# Redesigning an antibody against an NTF2 domain

The target was a eukaryotic NTF2 domain-containing protein: MEEQVEMVGRAFVDHYYHLFDNDRAALSSLYQPTSILTFEGQKIVGVDDISSKLHQLPFDQSKHLISTIDSQPSSSSGGIMVFVSGSLQLPGEEHQLRFSQMFHLIPTPQGSFFVQNDIFRFNYG

The starting antibody Fv, with each chain numbered sequentially, was: VH: EVQLVESGGGLVQPGGSLRLSCAASGFTSSEFSAHWVRQAPGKGLEWVAYIGTLFDTKSYADSVKGRFTISADTSKNTAYLQMNSLRAEDTAVYYCARFGDSLFVVTGMAYWGQGTLVTVSS VL: DIQMTQSPSSLSASVGDRVTITCRASQSIGKYLAWYQQKPGKAPKLLIYSASTLQSGVPSRFSGSRSGTDFTLTISSLQPEDFATYYCQQLESRPFTFGQGTKVEIK

This is the structural model for those sequences.
């Protein structure tokens, strides 16, 4: 049980940030109409609006450097909470931007997972 | 090479039981999702049952609920279909199938076995 | 349960023809639709998933499209090896129902 949750969480993080850094348009496939992204306090609902927000971010040629991944079952229904901490490296920037991101993954009827909730914060400090 | 091989089909009387097996090889993960799909002679495809081993999720078509039980042994990468109280209308070729290999992308059934024939007849 | 209504039930066409097969879902299934090809005595073969994504190894003459709950499989230039029965399947929710099939005969 806990091993399966950790495996899915790690696989998701690898998949998500690979897509973000290399094929950002493909991220839309991870969301559904009920999905909510909160990016630095701004709430965005639904696949099209989330995809548009992610495309507008000035993170071209970004690289996410993952420091920690924590995964927990969110309920008996198979949901998985994934908490990520790391650094965002941008071309031409000396400083890496520290960030935290939380995902709530929900199983689909097909046996896959989608992102129900997505919360992103830069860590200032 | 990825392969799915069904076994356990045969002739059985109404009210009888059979257990089908679907042995998989060439997959790298011990956790899997598996489906049973059947096809009566000269007819179309009918989805029958699903198991996802990660959280032991099971689902059945209404036509087989209460009579069929899907199960799996992840150590053998094998799925099973226990068929009880068999009826003439259960006569079909039974296929096992799996989706393409992705936790985060919904695909179709990319992998199929050769099928095993179940004949329910007096 | 979601019913998939497939049309036509059968068709005859010549090599080189454009062939179109349709499926209608009884309710919204988003893009969660797959197309399969089945030849006599063989297991089905996945052609298209997510309504329009071509499976690896499938010839580019096959394509899929969606308009609302209506889905279309197109074979742009029919070949002799395309003689088969074609099925759609919805993958939105269990039970993952199939259409009744379309038999394509080459003349």
């Amino acid at each position: 049980m806990e091993e399966q949750v950790e495996m899915v969480g790690r696989a998701f993080v690898d998949h998500y940030y690979h897509l973000f850094d290399n094929d950002r348009a493909a991220l839309s496939s991870l969301y559904q109409p009920t999905s909510i992204l909160t990016f630095e306090g701004q709430k965005i609902v639904g696949v099209d609006d989330i995809s548009s927000k992610l495309h507008q971010l000035p993170f071209d040629q970004s690289k996410h450097l993952i420091s920690t991944i924590d995964s927990q079952p969110s309920s008996s229904s198979g949901g998985i909470m994934v908490f990520v901490s790391g650094s965002l490296q941008l071309p031409g920037e000396e400083h890496q931007l520290r960030f935290s991101q939380m995902f709530h993954l929900i199983p689909t009827p097909q046996g896959s997972f989608f992102v129900q909730n997505d919360i992103f914060r830069f860590n200032y400090g | 090479e990825v392969q799915l091989v069904e076994s356990g089909g045969g002739l059985v009387q109404p009210g009888g039981s059979l257990r089908l097996s679907c042995a998989a090889s060439g997959f790298t993960s011990s956790e899997f999702s598996a489906h049973w799909v059947r096809q009566a002679p000269g007819k179309g495809l009918e989805w029958v049952a699903y198991i996802g081993t990660l959280f032991d999720t099971k689902s059945y078509a209404d036509s087989v609920k209460g009579r069929f039980t899907i199960s799996a042994d992840t150590s053998k990468n094998t799925a099973y279909l226990q068929m009880n109280s068999l009826r003439a209308e259960d006569t079909a070729v039974y296929y096992c199938a799996r989706f393409g290999d992705s936790l985060f992308v919904v695909t179709g059934m990319a992998y199929w076995g050769q099928g095993t024939l179940v004949t329910v007849s007096s | 349960d979601i019913q998939m209504t497939q049309s036509p039930s059968s068709l005859s066409a010549s090599v080189g023809d454009r062939v179109t097969i349709t499926c209608r879902a009884s309710q919204s299934i988003g893009k969660y639709l797959a197309w399969y090809q089945q030849k006599p005595g063989k297991a089905p073969k996945l052609l298209i998933y997510s309504a329009s994504t071509l499976q690896s190894g499938v010839p580019s003459r096959f394509s899929g499209s969606r308009s609302g709950t209506d889905f279309t499989l197109t074979i742009s230039s029919l070949q002799p090896e395309d003689f088969a029965t074609y099925y759609c399947q919805q993958l939105e929710s269990r039970p993952f129902t199939f259409g009744q099939g379309t038999k394509v005969e080459i003349k």

All structures and effects on binding here are a prediction model's presumably reasonable guesses, and none was measured.

## 1. Heavy 55, 99 and 102

The first variant changed heavy phenylalanine 55 to asparagine, phenylalanine 99 to aspartate and serine 102 to asparagine. It scored above the start and became the template for further substitutions.

Heavy Phe55 had rested against target Met1, Gly78 and Phe113, whereas Asn55 only grazed Gly78 and Pro107. Heavy Asp99 gave up the packing on target Gln110, and heavy Asn102 just reached target His15. These lighter contacts did not explain the gain.

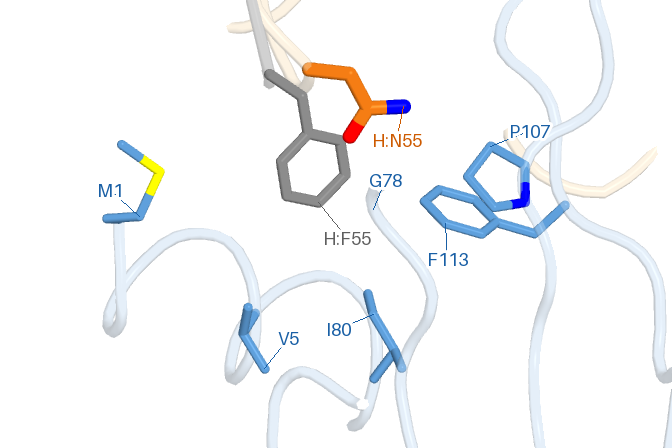
Heavy phenylalanine 55 (gray) to asparagine (orange), with target residues including Met1, Gly78, Pro107 and Phe113 in blue. In every panel, a dashed line is a polar contact in that particular model; the discussion ignores those that don't recur across predictions.

## 2. Heavy 50 and 106

Changing heavy tyrosine 50 to alanine and valine 106 to isoleucine was expected to hurt considerably. Both original side chains lay against target Gln110. Heavy Ile106 kept that contact and added target Thr108, but heavy Ala50 made no lasting contact. Losing the ring may have outweighed the extra packing.

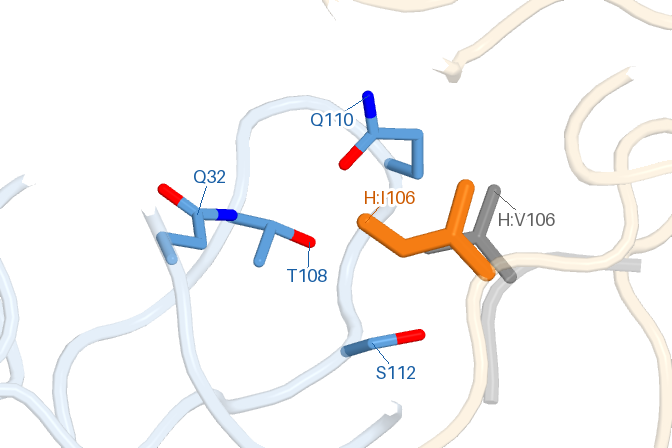
Heavy valine 106 to isoleucine, with target Thr108, Gln110 and Ser112.

## 3. Heavy 55 and 104

With heavy asparagine 55 to aspartate and phenylalanine 104 to tyrosine, the design scored far below the template and could not be placed reliably on the target.

Heavy Phe104 had nestled among target Val8, Ala11, Phe12, His15 and Phe113. This largely nonpolar pocket between helix and strand may have been a poor home for a hydroxyl, though the new charge at heavy 55 could also have mattered.

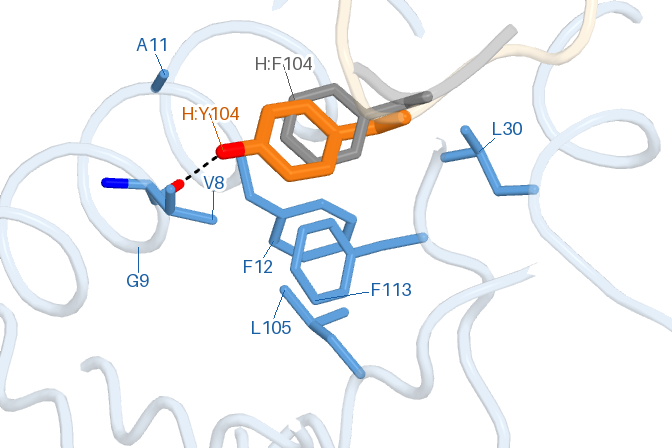
Heavy phenylalanine 104 to tyrosine, with target Val8, Ala11, Phe12 and Phe113.

## 4. Heavy 50 and 104, light 96

This variant combined heavy tyrosine 50 to phenylalanine, heavy phenylalanine 104 to tyrosine and light phenylalanine 96 to valine. It scored far below the template, again without a trustworthy pose. The repeat cast suspicion on heavy Tyr104, but the light Phe96 ring, which had leaned on target Pro109 and Gln110, was also gone.

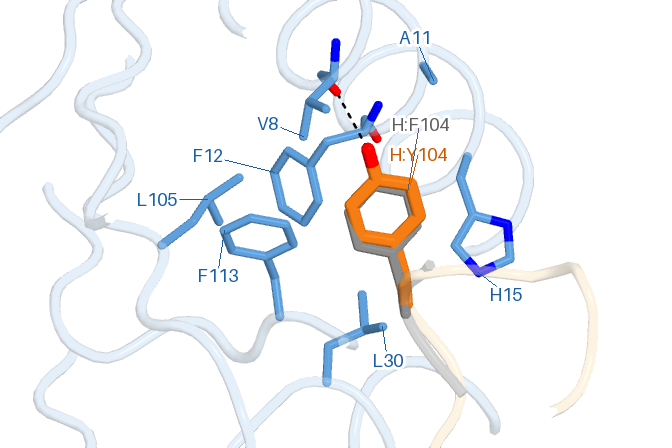
Heavy phenylalanine 104 to tyrosine, with target Phe12, His15, Leu30 and Phe113.

## 5. Heavy 57 and 99

Heavy threonine 57 to aspartate, with heavy aspartate 99 back to phenylalanine, was expected to help, and both were carried forward.

The restored ring packed against target Gln110, as did light Tyr32, which lost its hydrogen bond to target Gln32. Heavy Asn102 gained a hydrogen bond to target His15. Heavy Leu103 shifted its backbone bond from target Phe113 to Ser112, replacing heavy Val105 there. Heavy 57 made no stable contact before or after, so the ring seemed the likelier contributor, although it was not tested alone.

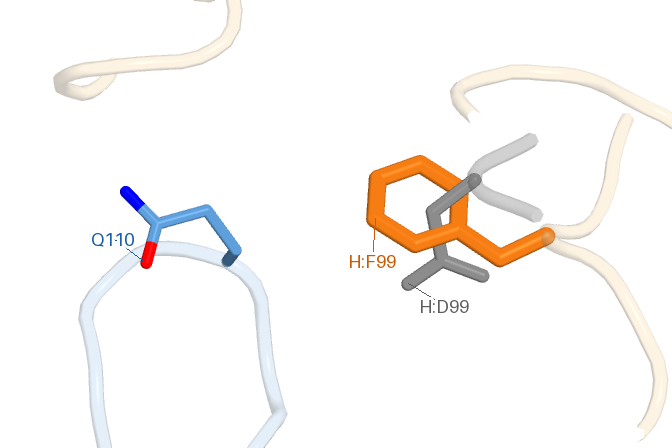
Heavy aspartate 99 to phenylalanine, with target Gln110.

## 6. Heavy 103 and 104, light 92

Next came heavy leucine 103 to arginine, heavy phenylalanine 104 to leucine and light glutamate 92 to isoleucine. The variant scored far below the template, and its placement was uncertain.

Heavy Leu103 had covered target Val8 and Phe113, a greasy surface probably ill suited to a charge, and heavy 104 lost its ring next door. Light Glu92 had bonded to target Gln110 through its backbone, which isoleucine could in principle also do.

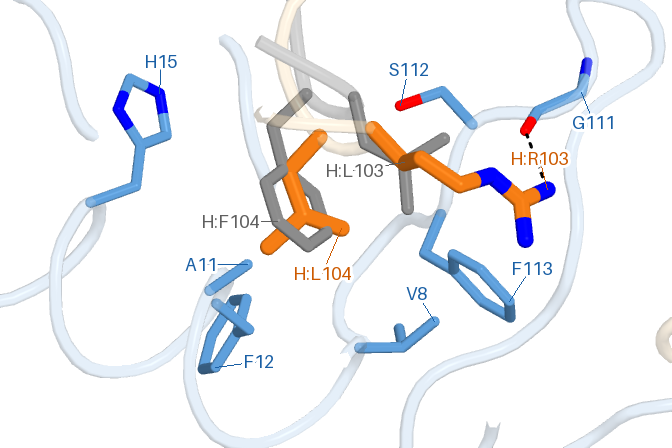
Heavy leucine 103 to arginine and phenylalanine 104 to leucine, with target Val8, Phe12 and Phe113.

## 7. Light 32 and 96

Light tyrosine 32 to aspartate and phenylalanine 96 to proline were together expected to hurt badly. Light Asp32 only brushed target Gln32, where the tyrosine had packed on Gln110, and light Pro96 lost the faint contacts with target Pro109 and Gln110. Light Glu92's backbone bond also vanished, suggesting a looser hold on this target loop.

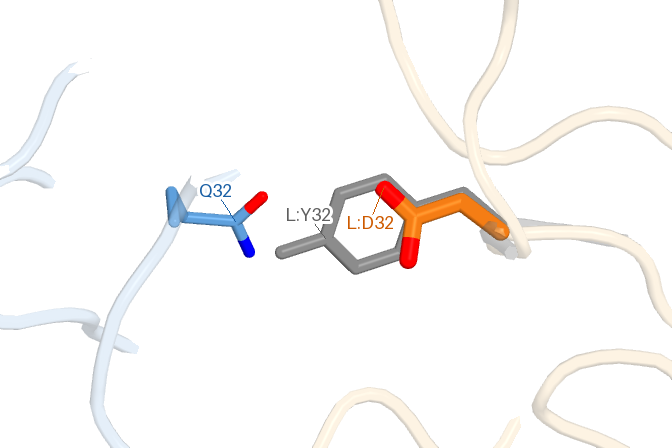
Light tyrosine 32 to aspartate near target Gln32, with the old binder overlaid on the new pose.

## 8. Heavy 53, 103 and 104

A variant carrying heavy threonine 53 to histidine, leucine 103 to tyrosine and phenylalanine 104 to methionine scored far below the template.

Contacts alone did not account for this. Heavy His53 reached target Val8 and Phe113, heavy Tyr103 met target Val8 and Ala11, and heavy Met104 traded target Ala11 for Leu30. A flexible methionine may have filled the pocket less snugly than a flat ring.

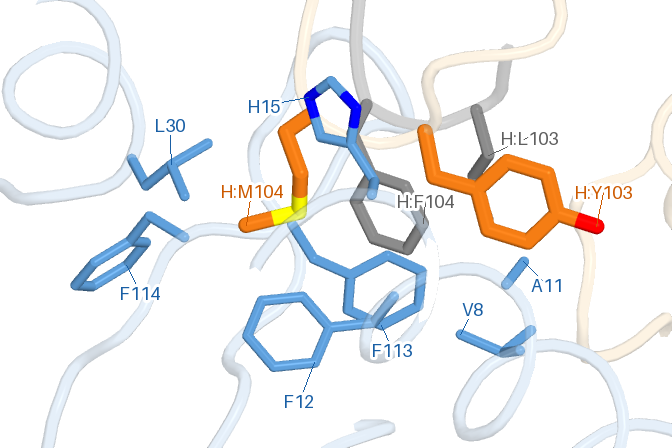
Heavy leucine 103 to tyrosine and phenylalanine 104 to methionine, with target Val8, Ala11, Leu30 and Phe113.

## 9. Heavy 103, light 94

Pairing heavy leucine 103 to valine with light arginine 94 to aspartate was expected to hurt greatly. The shorter heavy Val103 kept target Phe113 but lost Val8. Light Arg94 had lain against target Pro109 and hydrogen-bonded to its backbone. Aspartate, short and unable to donate that bond, did neither.

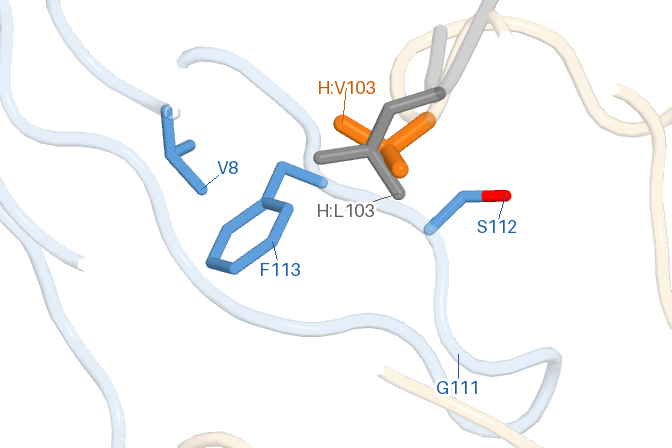
Heavy leucine 103 to valine, with target Val8, Ser112 and Phe113.

## 10. Heavy 102, 103 and 104

In the third heavy binding loop, asparagine 102 to glutamate, leucine 103 to isoleucine and phenylalanine 104 to leucine scored far below the template.

Heavy Glu102 lost the hydrogen bond to target His15. Heavy Ile103 moved onto target Ala11, and heavy Leu104 retained only target Phe12 and His15. Neither now covered target Phe113, and new contacts between heavy Asn55 and target Ser77 apparently could not compensate.

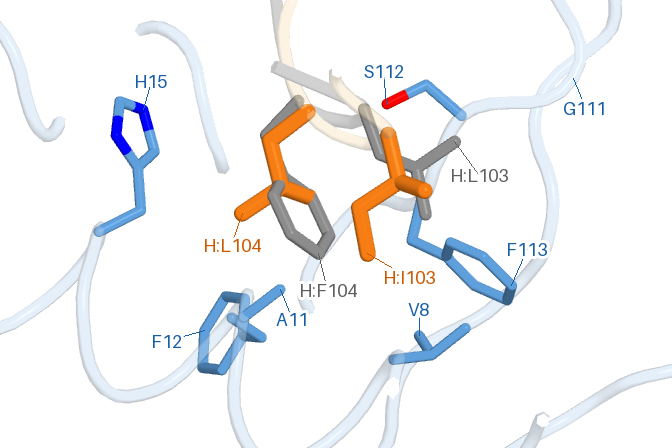
Heavy leucine 103 to isoleucine and phenylalanine 104 to leucine, with target Ala11, Phe12, His15 and Phe113.

## 11. Heavy 30 and 103, light 32

The substitutions here were heavy serine 30 to threonine, heavy leucine 103 to tyrosine and light tyrosine 32 to leucine. They were expected to hurt.

Heavy Tyr103 preserved leucine's contacts and added a backbone bond to target Phe113. The cost may have arisen elsewhere: heavy Thr30 left target Met7, light Leu32 only skimmed target Gln110, and heavy Asn102 lost its bond to target His15.

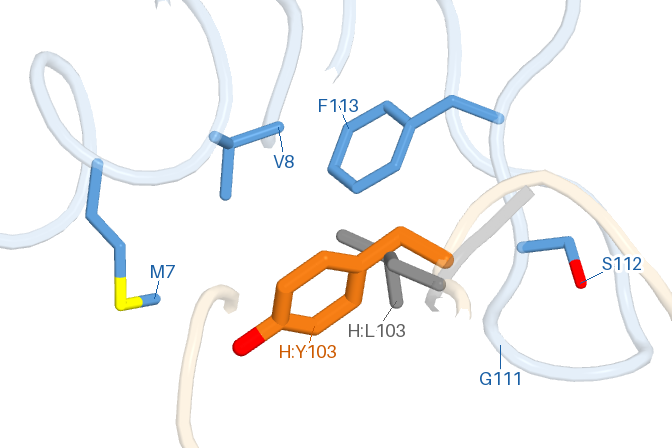
Heavy leucine 103 to tyrosine, with target Met7, Val8 and Phe113.

## 12. Heavy 50, 54 and 103

Taking heavy tyrosine 50 to phenylalanine, leucine 54 to glycine and leucine 103 to phenylalanine gave a variant that scored far below the template.

Heavy Gly54 made a backbone bond to target Gln4 but had no side chain to cover Gln4 and Phe113. Heavy Phe103 also left target Phe113, for Ala11, while heavy Phe50 settled on target Gly111. Uncovering target Phe113 was a plausible cost.

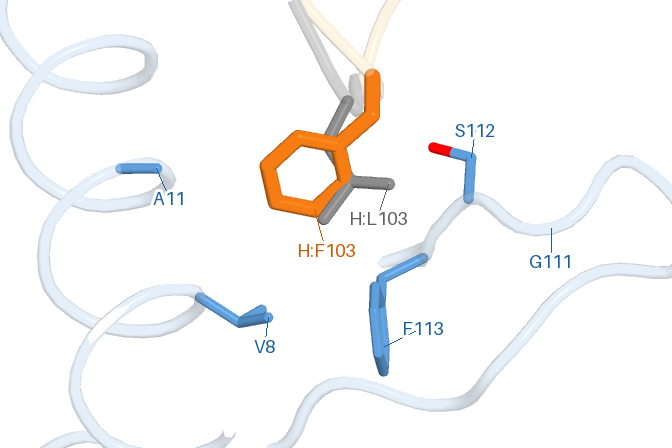
Heavy leucine 103 to phenylalanine, with target Val8, Ala11 and Phe113.

## 13. Heavy 104, light 96

Heavy phenylalanine 104 to valine and light phenylalanine 96 to leucine were expected to hurt severely, and no dependable pose emerged. Light Phe96 had been only a marginal contact in this template, so suspicion fell mainly on heavy Val104, probably too small for the pocket.

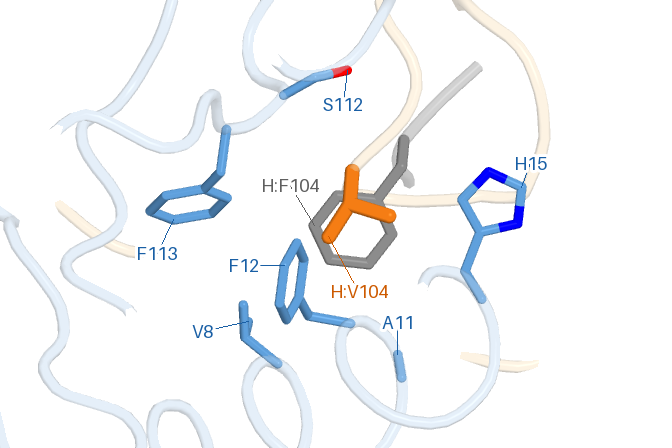
Heavy phenylalanine 104 to valine, with target Ala11, Phe12, His15 and Phe113.

## 14. Heavy 31 and 54

With heavy glutamate 31 to isoleucine and leucine 54 to phenylalanine, the variant scored above the template and replaced it.

Heavy Ile31 packed against target Gln4, where glutamate had made no lasting contact. Heavy Phe54 kept target Gln4 and Phe113 and extended to Val5, Val8, Gly78 and Ile80. The larger ring appeared to fill this mostly hydrophobic patch better, though either substitution could have contributed.

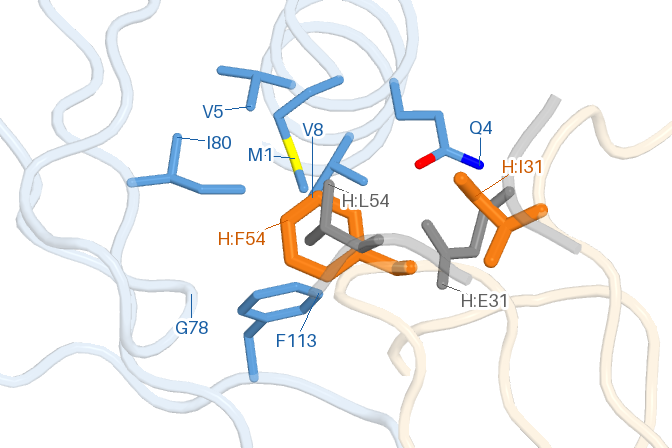
Heavy glutamate 31 to isoleucine and leucine 54 to phenylalanine, with target Gln4, Val5, Val8, Ile80 and Phe113.

## 15. Heavy 103, light 94

The combination of heavy leucine 103 to tryptophan and light arginine 94 to tyrosine scored far below the new template. Heavy Trp103 added target Met7 and Ala11, while light Tyr94 kept the hydrogen bond to target Pro109 but lost the packing. That loss or tryptophan's bulk may have mattered, but the contacts gave no clear answer.

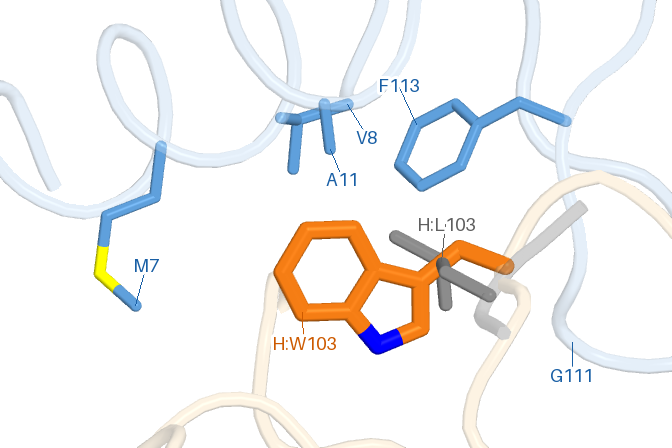
Heavy leucine 103 to tryptophan, with target Met7, Val8, Ala11 and Phe113.

## 16. Heavy 50 and 54, light 94

Heavy tyrosine 50 to isoleucine, heavy phenylalanine 54 to aspartate and light arginine 94 to valine were expected to hurt substantially.

Heavy Asp54 merely grazed target Ser77 and Gly78, leaving the hydrophobic patch, where a charge would presumably be costly to bury. Light Val94 lost target Pro109. Heavy Ile50 gained packing on target Gln110 as light Tyr32 gave it up.

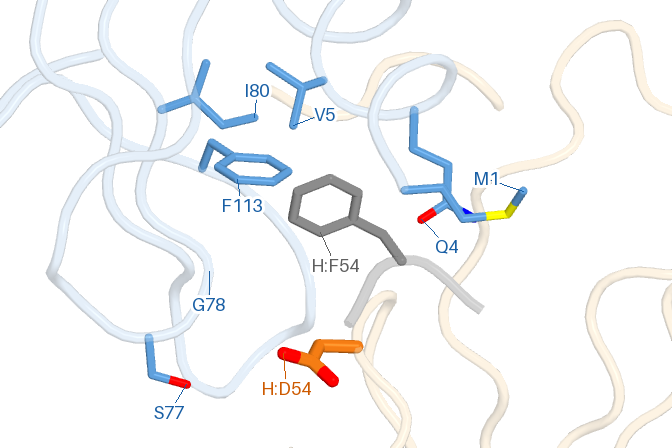
Heavy phenylalanine 54 to aspartate, with target Val5, Ser77, Gly78 and Ile80.

## 17. Heavy 31 and 110, light 94

This variant changed heavy isoleucine 31 to phenylalanine, heavy alanine 110 to aspartate and light arginine 94 to phenylalanine. It scored far below the template.

Heavy Phe31 swapped target Gln4 for Phe113, and heavy 110 stayed off the interface. Light Phe94 still lay against target Pro109, but its ring could not donate a hydrogen bond. Heavy Asn102's bond to target His15 and light Tyr32's packing on target Gln110 also disappeared, so several losses may have added up.

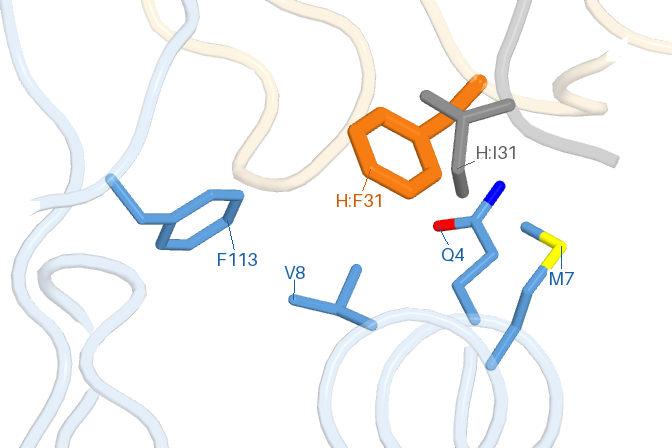
Heavy isoleucine 31 to phenylalanine, with target Gln4, Met7, Val8 and Phe113.

## What the predictions favored

The best design was variant 14, which scored far above the start and had a confidently predicted interface. Its new residues were heavy Ile31, Phe54, Asn55, Asp57 and Asn102: VH: EVQLVESGGGLVQPGGSLRLSCAASGFTSSIFSAHWVRQAPGKGLEWVAYIGTFNDDKSYADSVKGRFTISADTSKNTAYLQMNSLRAEDTAVYYCARFGDNLFVVTGMAYWGQGTLVTVSS VL: DIQMTQSPSSLSASVGDRVTITCRASQSIGKYLAWYQQKPGKAPKLLIYSASTLQSGVPSRFSGSRSGTDFTLTISSLQPEDFATYYCQQLESRPFTFGQGTKVEIK

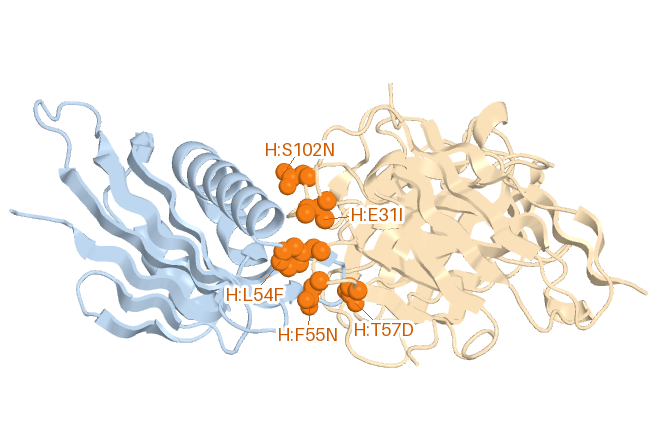
The final complex, with the target pale blue, the binder pale orange and side chains that differ from the start as orange spheres.

The predictions favored hydrophobic cover around target Val8 and Phe113: phenylalanine at heavy 54 and 104, leucine at heavy 103, and isoleucine at heavy 31 against target Gln4. Beside this patch, heavy Asn102 gave target His15 a polar partner.

They also favored enclosing target Gln110 with heavy Phe99, heavy Val106, light Tyr32 and backbone hydrogen bonds from light Leu91 and Glu92. Target Pro109 was best served by light Arg94, which both packed and donated a hydrogen bond.

The changes to avoid were shrinking or charging the hydrophobic anchors, removing the light Tyr32 ring, and replacing heavy Tyr50, Leu103, Phe104 or light Arg94 and Phe96. Every such variant scored below its template, even when it gained contacts. Because substitutions always came in groups, these preferences remained inferences from recurring patterns.